Designing a minibinder for the KEOPS complex subunit Cgi121 from Methanosarcinaceae

Target sequence: MNTDEISILSGRFLIDDLPVFLQSLNDFSSKHNIKIQGFDARKIIDIDHLLFSIHRARESFSNGVNEAKDIGLEVLRFSSGQRKIDKSFSMGLIQGENRSVFVFFGASEECVQKAENAFKAEFGLSDFPEISPEEKKPFLMKQFDITEDELQTVGETRIKDLVLERVALVDVTR

Starting binder sequence: SLSINDRLALAGYRIKHLLKKKHPKIITPEERAKLDELYKEITKVVNDPNATLEEKEAVYEKALKYVEKLEEKVKKAQ

Structure prediction before any mutation:
């Protein structure tokens, strides 16, 4: 499957039954011939976090060193700062209320845009206000194992640098 | 901090992101052509084994300045 094009969509929604929802997502992906990956928006610092994670995932596939066989899962892995796939699910969708970012991967701009429009119509996504840096901070610190001491050392305003560094070092860390 | 190649790659993805968005009244054909040109410059310098740090930094600063300008333009139109 060609995954050269991406589209990014944010939405709020309720998941009653996570396994059932994930199956519906997989069925939708197959029907539209795309890949979809959902992320917890509280743990995505900004668009650069996602775009850099996509770059790292594509690089790992190109070099044949990808841990996941699916591009969406490989992006989840890098974005989470976790080397192991099973630990990267902490960045994903949860049972109950979700404020999510979805990345659509497909062969063409038309393909991903069509899939995005169909997704909004089928899954009942609603808008949500941008999550403040203050609300994201505790989630980011926990997800990326950033301590108060480390943040004091680099400065409070540099938390994005720490997140992106964690993404860059996923395959290097022990 | 990120290496220069990591920063160039991110700038390139930000360009592709701008090019994918539907901005018919916001991003002009001339601006789209410039984004395409910058993307090619990034790809060239990243893949050139003889490119110096100074050459890579120059391409990065030019691309970043333009990308930030257009991202702000798009944000203000929303």
């Amino acid at each position: 499957m060609n995954t050269d094009e991406i589209s990014i969509l944010s939405g709020r929604f309720l998941i009653d039954d996570l396994p059932v929802f994930l199956q519906s997502l997989n069925d939708f992906s197959s029907k539209h011939n795309i890949k979809i990956q959902g992320f917890d928006a509280r743990k995505i610092i900004d668009i650069d976090h996602l775009l850099f994670s996509i770059h790292r995932a594509r690089e790992s596939f190109s070099n044949g060193v990808n841990e996941a066989k699916d591009i969406g899962l490989e992006v989840l892995r890098f974005s989470s700062g976790q080397r192991k796939i099973d630990k990267s699910f902490s960045m994903g969708l949860i049972q109950g209320e979700n404020r999510s970012v979805f990345v659509f991967f497909g062969a063409s701009e038309e393909c991903v845009q069509k899939a995005e429009n169909a997704f909004k119509a089928e899954f009942g996504l609603s808008d949500f206000p941008e999550i403040s840096p203050e609300e994201k901070k505790p989630f980011l610190m926990k997800q990326f194992d950033i301590t108060e001491d480390e943040l004091q050392t680099v400065g409070e305003t540099r938390i994005k640098d720490l997140v992106l560094e964690r993404v860059a070092l996923v395959d290097v860390t022990r | 901090s990120l290496s220069i190649n990591d920063r160039l790659a991110l700038a390139g993805y930000r360009i592709k992101h701008l090019l994918k968005k539907k901005h018919p009244k916001i991003i002009t054909p001339e601006e789209r052509a410039k984004l395409d040109e910058l993307y090619k410059e990034i790809t060239k310098v990243v893949n050139d084994p003889n490119a110096t740090l100074e050459e890579k930094e120059a391409v990065y600063e030019k691309a970043l300045k333009y990308v930030e300008k257009l991202e702000e333009k798009v944000k203000k139109a929303q």

Every structure and change in binding described here is a computational prediction, not an experimental observation.

Candidate 1. Would a variant carrying A9G, H23F and E72A be predicted to bind less well than the parent sequence, here the starting binder? Result: Yes, far less well. Ala9, in the binder's first helix, rests against the target's His55, while binder residues His23 and Glu72 make no lasting contact. Glycine removes the methyl group and tends to loosen a helix, which may matter, though the other mutations could disturb the fold. The variant cannot be placed reliably on the target, and the parent sequence stays.

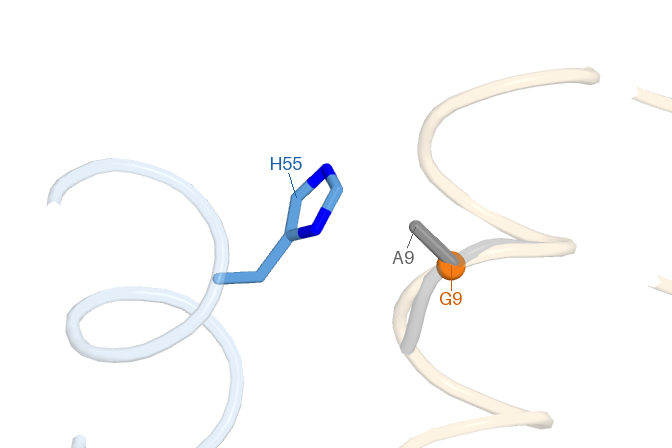
A9G beside the target's His55, overlaid on the parent's pose, with the old side chain gray, the new one orange and target residues blue. Throughout, dashed lines are the polar contacts of just the one model drawn; some don't hold up in repeat predictions, and the text doesn't count them.

Candidate 2. What is the expected binding outcome of N5E with A9G? Result: Probably diminished binding. The binder's Asn5 lies in the first helix without a steady partner on the target, so the only direct contact altered is again that of Ala9 with the target's His55. The binding mode becomes uncertain. Two setbacks sharing A9G cast suspicion on glycine, without isolating it, and both mutations are dropped.

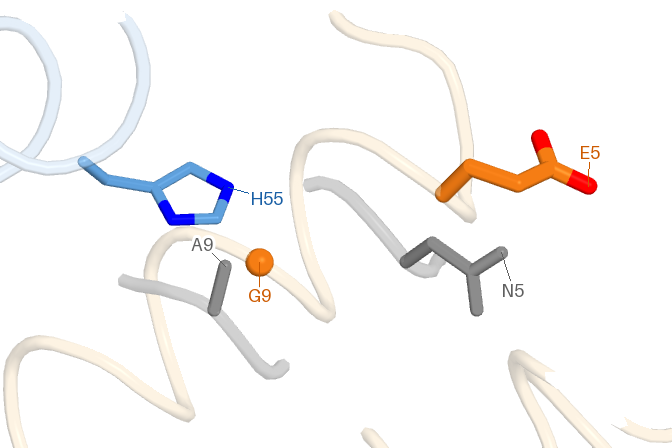
A9G and N5E, shown with the target's His55.

Candidate 3. True or false: a variant with L19K, K20Y and K22N is predicted to outperform the parent sequence in binding. Result: False, it would underperform by a wide margin. The binder's Lys20, in the loop after the first helix, forms a salt bridge with the target's Glu5, which uncharged tyrosine cannot keep. Its neighbors Leu19 and Lys22 have no stable target contacts. The lost charge pair is a plausible cause, but no dependable complex emerges to confirm it. The parent sequence is retained.

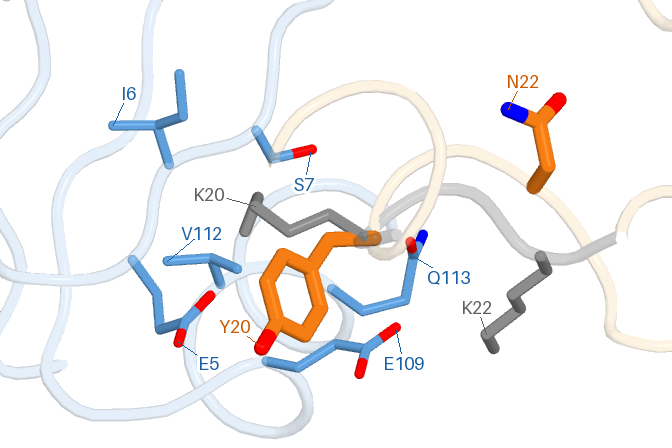
K20Y and K22N overlaid on the parent's pose, with target residues including Glu5, Ile6 and Glu109.

Candidate 4. Is the combination of S1N, L10S and K20Y expected to be positive, negative or null for affinity? Result: Strongly negative, most likely. The binder's Ser1 only grazes the target's Glu165, but Leu10, in the first helix, nestles among the target's Asp48, Leu51 and Phe52. Small, polar serine would leave that largely hydrophobic patch poorly covered, and the bridge from Lys20 to the target's Glu5 is sacrificed too. Either loss could explain why the variant finds no convincing position. It is set aside.

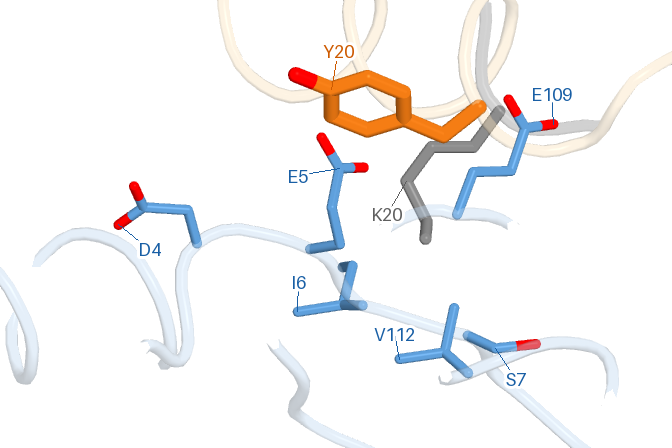
K20Y overlaid on the parent's pose, near target residues including Glu5, Ile6 and Glu109.

Candidate 5. Could D6E with L10G give the binder a tighter predicted hold on the target? Result: No, a much looser hold. Asp6, in the binder's first helix, touches the target's Phe52 and pairs with its Arg56. Glutamate keeps the charge but reaches farther, while glycine strips away the whole Leu10 side chain. Losing leucine seems the harsher change, although the effects cannot be separated and the modelled arrangement is unreliable. Neither mutation is kept.

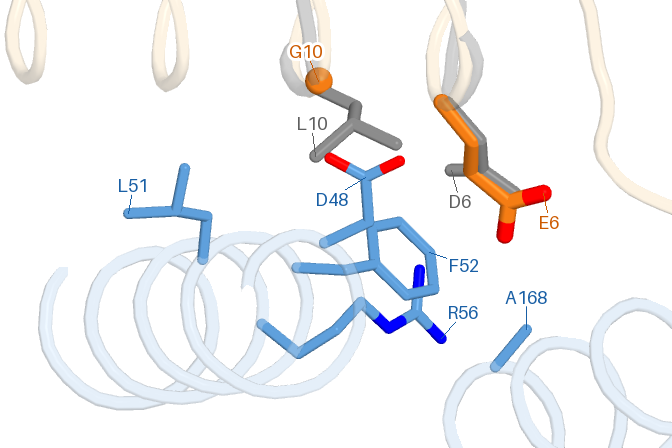
D6E and L10G overlaid on the parent's pose, with the target's Asp48, Leu51, Phe52, Arg56 and Ala168.

Candidate 6. Which better describes the variant with Y13H and K22N: a stronger predicted binder than the parent sequence, or a weaker one? Result: A weaker one. Tyr13, in the binder's first helix, leans on the target's His55, whereas Lys22 in the second helix has no regular partner. Histidine offers a smaller ring with different hydrogen bonding. With no trustworthy structure for the variant, the contacts do not explain the decline. The parent sequence stands.

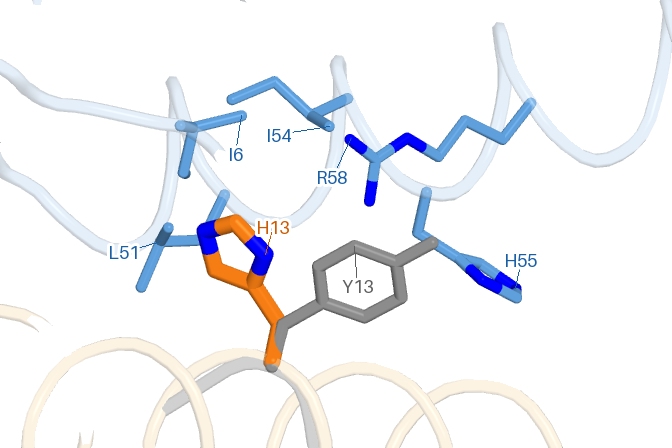
Y13H overlaid on the parent's pose, with target residues including Leu51, His55 and Arg58.

Candidate 7. Would a variant with D6W and K20Y be expected to bind less well than the parent sequence? Result: Yes, much less well. These mutations remove the charges behind salt bridges at opposite ends of the binder's first helix, from Asp6 to the target's Arg56 and from Lys20 to its Glu5. Aromatic rings presumably cannot make up for them, and tryptophan may also crowd the target's Phe52. The variant's placement is doubtful, and it is discarded.

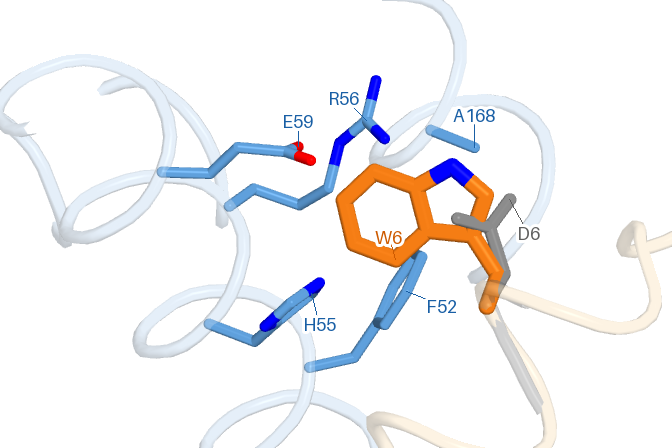
D6W overlaid on the parent's pose, with target residues including Phe52, His55 and Arg56.

Candidate 8. What is the expected binding outcome of A9L with K20R? Result: Probably greatly diminished binding. Leucine adds bulk where the binder's Ala9 meets the target's His55. Arginine preserves the positive charge facing the target's Glu5, but with a broader, flatter tip. No clear docking geometry results, so either shape could be at fault; keeping the charge is evidently not enough to rescue this pair. The parent sequence continues unchanged.

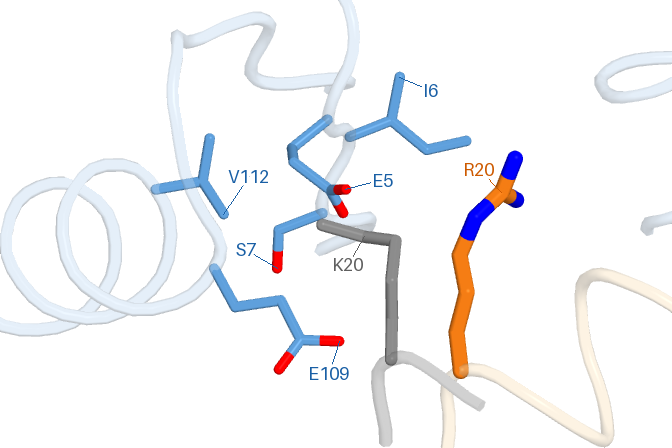
K20R with target residues including Glu5, Ile6 and Glu109.

Candidate 9. True or false: a variant with A9V and L19A is predicted to bind better than the parent sequence. Result: False, it would fall far short. Valine puts a branched side chain next to the target's His55 and suits a helix less well than alanine. The binder's Leu19 has no persistent target contact, but shortening it might weaken the binder's own core. These remain guesses, as the complex is poorly defined, and neither mutation is adopted.

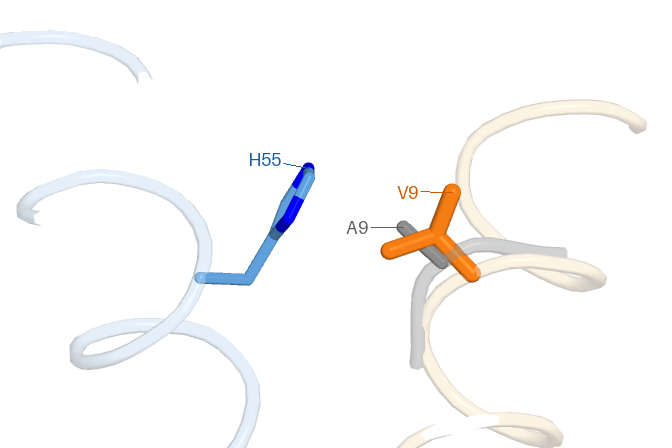
A9V beside the target's His55.

Candidate 10. How should A9V with R14F be rated for predicted affinity: positive, negative or null? Result: Very negative, most likely. Arg14, in the binder's first helix, lies against the target's Asp48 and forms a salt bridge with it. Phenylalanine would confront that acid with a nonpolar ring. This looks unfavorable, but valine again sits by the target's His55 and may share the blame. The variant lacks a credible binding mode and is dropped.

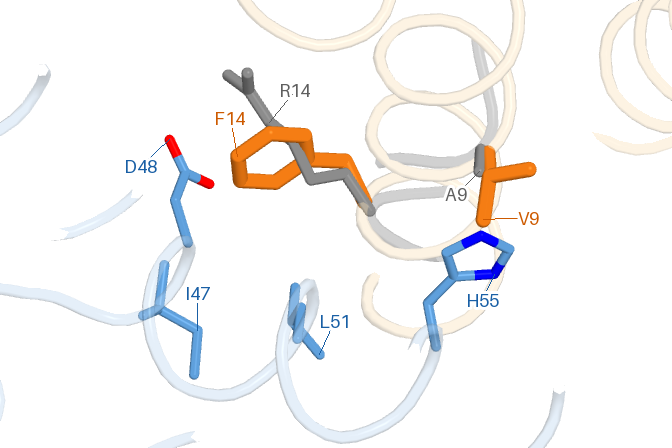
R14F and A9V overlaid on the parent's pose, with the target's Ile47, Asp48, Leu51 and His55.

Candidate 11. Could A9I, R14L and K20P together tighten the binder's modelled hold? Result: No, the hold is far looser. Isoleucine enlarges the side chain facing the target's His55, while leucine and proline remove the positive partners of the target's Asp48 and Glu5. Proline also constrains the binder's loop. The broken charge pairs could account for the unsettled complex, so little is learned about isoleucine itself. The parent sequence remains.

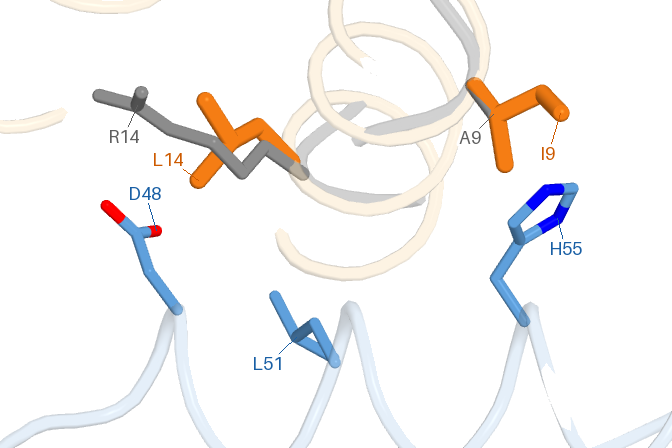
R14L and A9I overlaid on the parent's pose, with the target's Asp48, Leu51 and His55.

Candidate 12. Is the variant with L2V, H17Y and K22R predicted to be a stronger binder than the parent sequence, or a weaker one? Result: A much weaker one. Leu2, in the binder's opening loop, reaches the target's Phe52 and Leu164, and shorter valine may fall short of them. His17, in the first helix, touches the target's Ile47 and Leu51, where tyrosine would bring a larger ring. Binder position 22 has no steady contact to lose. The variant cannot be positioned with confidence, no single cause can be assigned, and it is not kept.

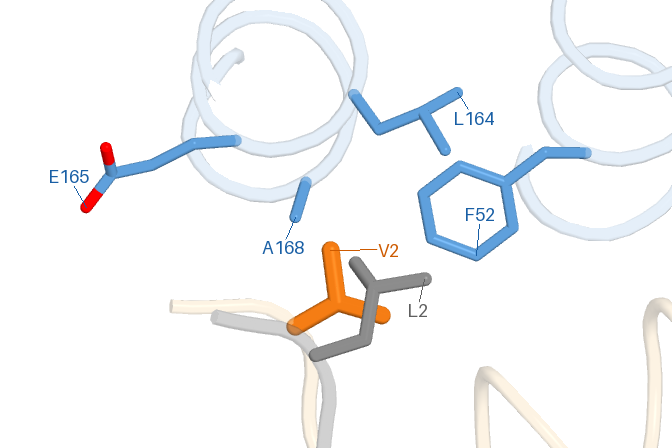
L2V with the target's Phe52, Leu164, Glu165 and Ala168.

Candidate 13. Would a variant with Y13E, H17Y and I27V be predicted to bind less well than the parent sequence? Result: No, it would bind far better. The binder's Tyr17 keeps histidine's contacts with the target's Ile47 and Leu51 and extends to Ile8, suggesting that the larger ring covers this hydrophobic patch more fully. Glu13 still meets the target's His55, and binder loop position 27 stays out of contact. Elsewhere, the binder's Lys21 now lies against the target's Glu109 and gains a backbone hydrogen bond with it, while the binder's Glu71 comes near the target's Asp48, a possible repulsion. Since H17Y also appears in candidate 12, it guarantees nothing by itself, and the credit belongs to the combination. This variant becomes the parent sequence.

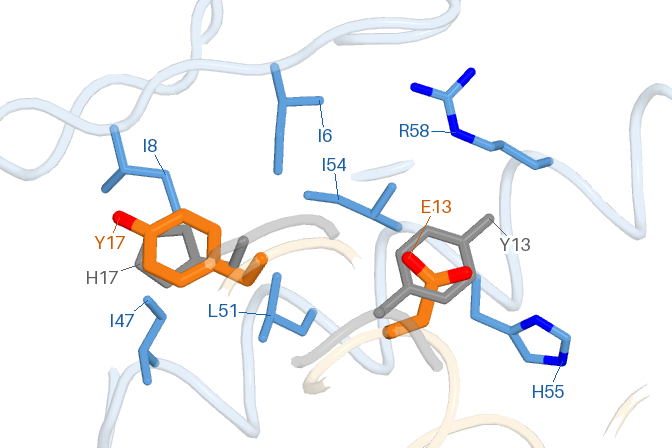
H17Y and Y13E with target residues including Ile8, Ile47, Leu51 and His55.

Candidate 14. What is the expected binding outcome of A9I with P24H? Result: Probably improved binding. Like alanine, the binder's Ile9 sits against the target's His55, and it may offer that ring more surface. Position 24, in the binder's second helix, makes no sustained target contact before or after, though replacing proline could affect the helix. The contact partners are unchanged and do not reveal which mutation helps. Unlike in candidate 11, isoleucine here has Arg14 and Lys20 intact, as well as the new Glu13 and Tyr17. Both mutations join the parent sequence.

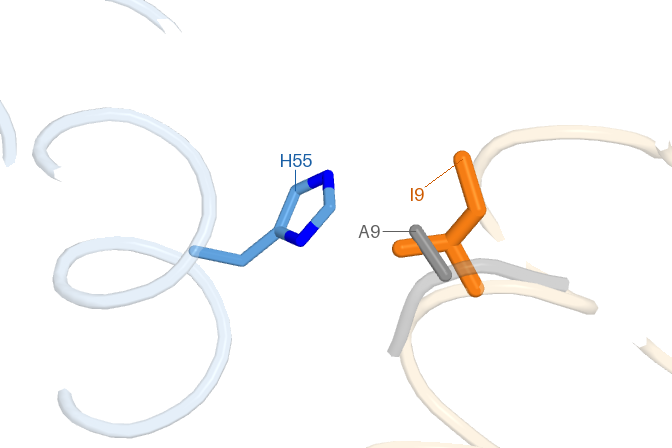
A9I beside the target's His55.

Candidate 15. True or false: a variant with I9M and E13Y is predicted to outperform the parent sequence in binding. Result: False, it would underperform badly. The binder's Met9 and restored Tyr13 both still touch the target's His55, and Leu10 even picks up a contact with the target's Leu51, so lost contacts do not explain the drop. Flexible methionine may fit less snugly than isoleucine, or glutamate may suit the surroundings of the target's His55 and nearby Arg58 better than an aromatic ring. The parent sequence is kept.

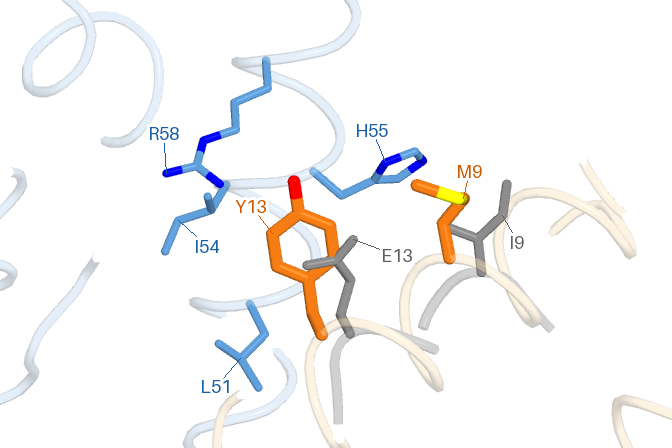
E13Y and I9M with the target's Leu51, Ile54, His55 and Arg58.

The best design overall is candidate 14, which carries A9I, Y13E, H17Y, P24H and I27V. It is predicted to bind far better than the starting binder, through a confidently modelled interface.

Final binder sequence: SLSINDRLILAGERIKYLLKKKHHKIVTPEERAKLDELYKEITKVVNDPNATLEEKEAVYEKALKYVEKLEEKVKKAQ

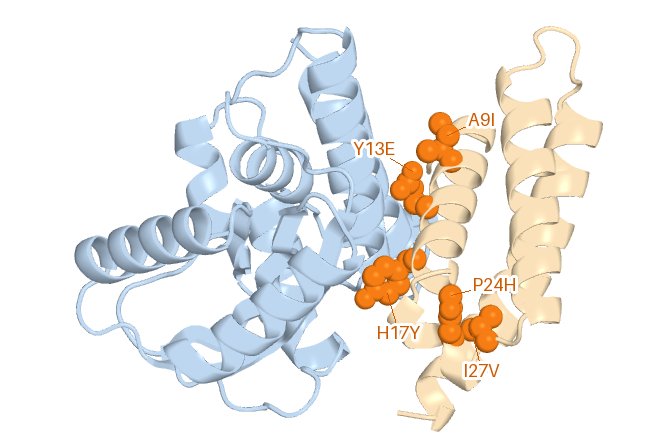
The final complex, with the target pale blue, the binder pale orange and side chains that differ from the start shown as orange spheres.

The predictions favor a binder whose first helix lays hydrophobic side chains along the target: Leu2 against the target's Phe52 and Leu164, Leu10 against its Phe52 and Asp48, and Tyr17 across its Ile8, Ile47 and Leu51. At the target's His55, the preferred binder pair is Ile9 with Glu13.

They also favor complementary charges around this strip, with the binder's Asp6, Arg14 and Lys20 meeting the target's Arg56, Asp48 and Glu5, respectively. In the final model, Lys20 also touches the target's Ile6 and Glu109 and hydrogen-bonds to the Ile6 backbone. Further backbone hydrogen bonds link the binder's Ser1 to the target's Glu165, and its Lys21 and Lys22 to the target's Glu109.

On the binder, the predictions argue against shrinking Leu2 or Leu10, replacing the salt-bridging residues, putting glycine, valine or leucine at position 9 of the starting sequence, or pairing Met9 with Tyr13. Because every candidate combines mutations, these preferences are inferences about combinations, and the effect of any one mutation remains uncertain.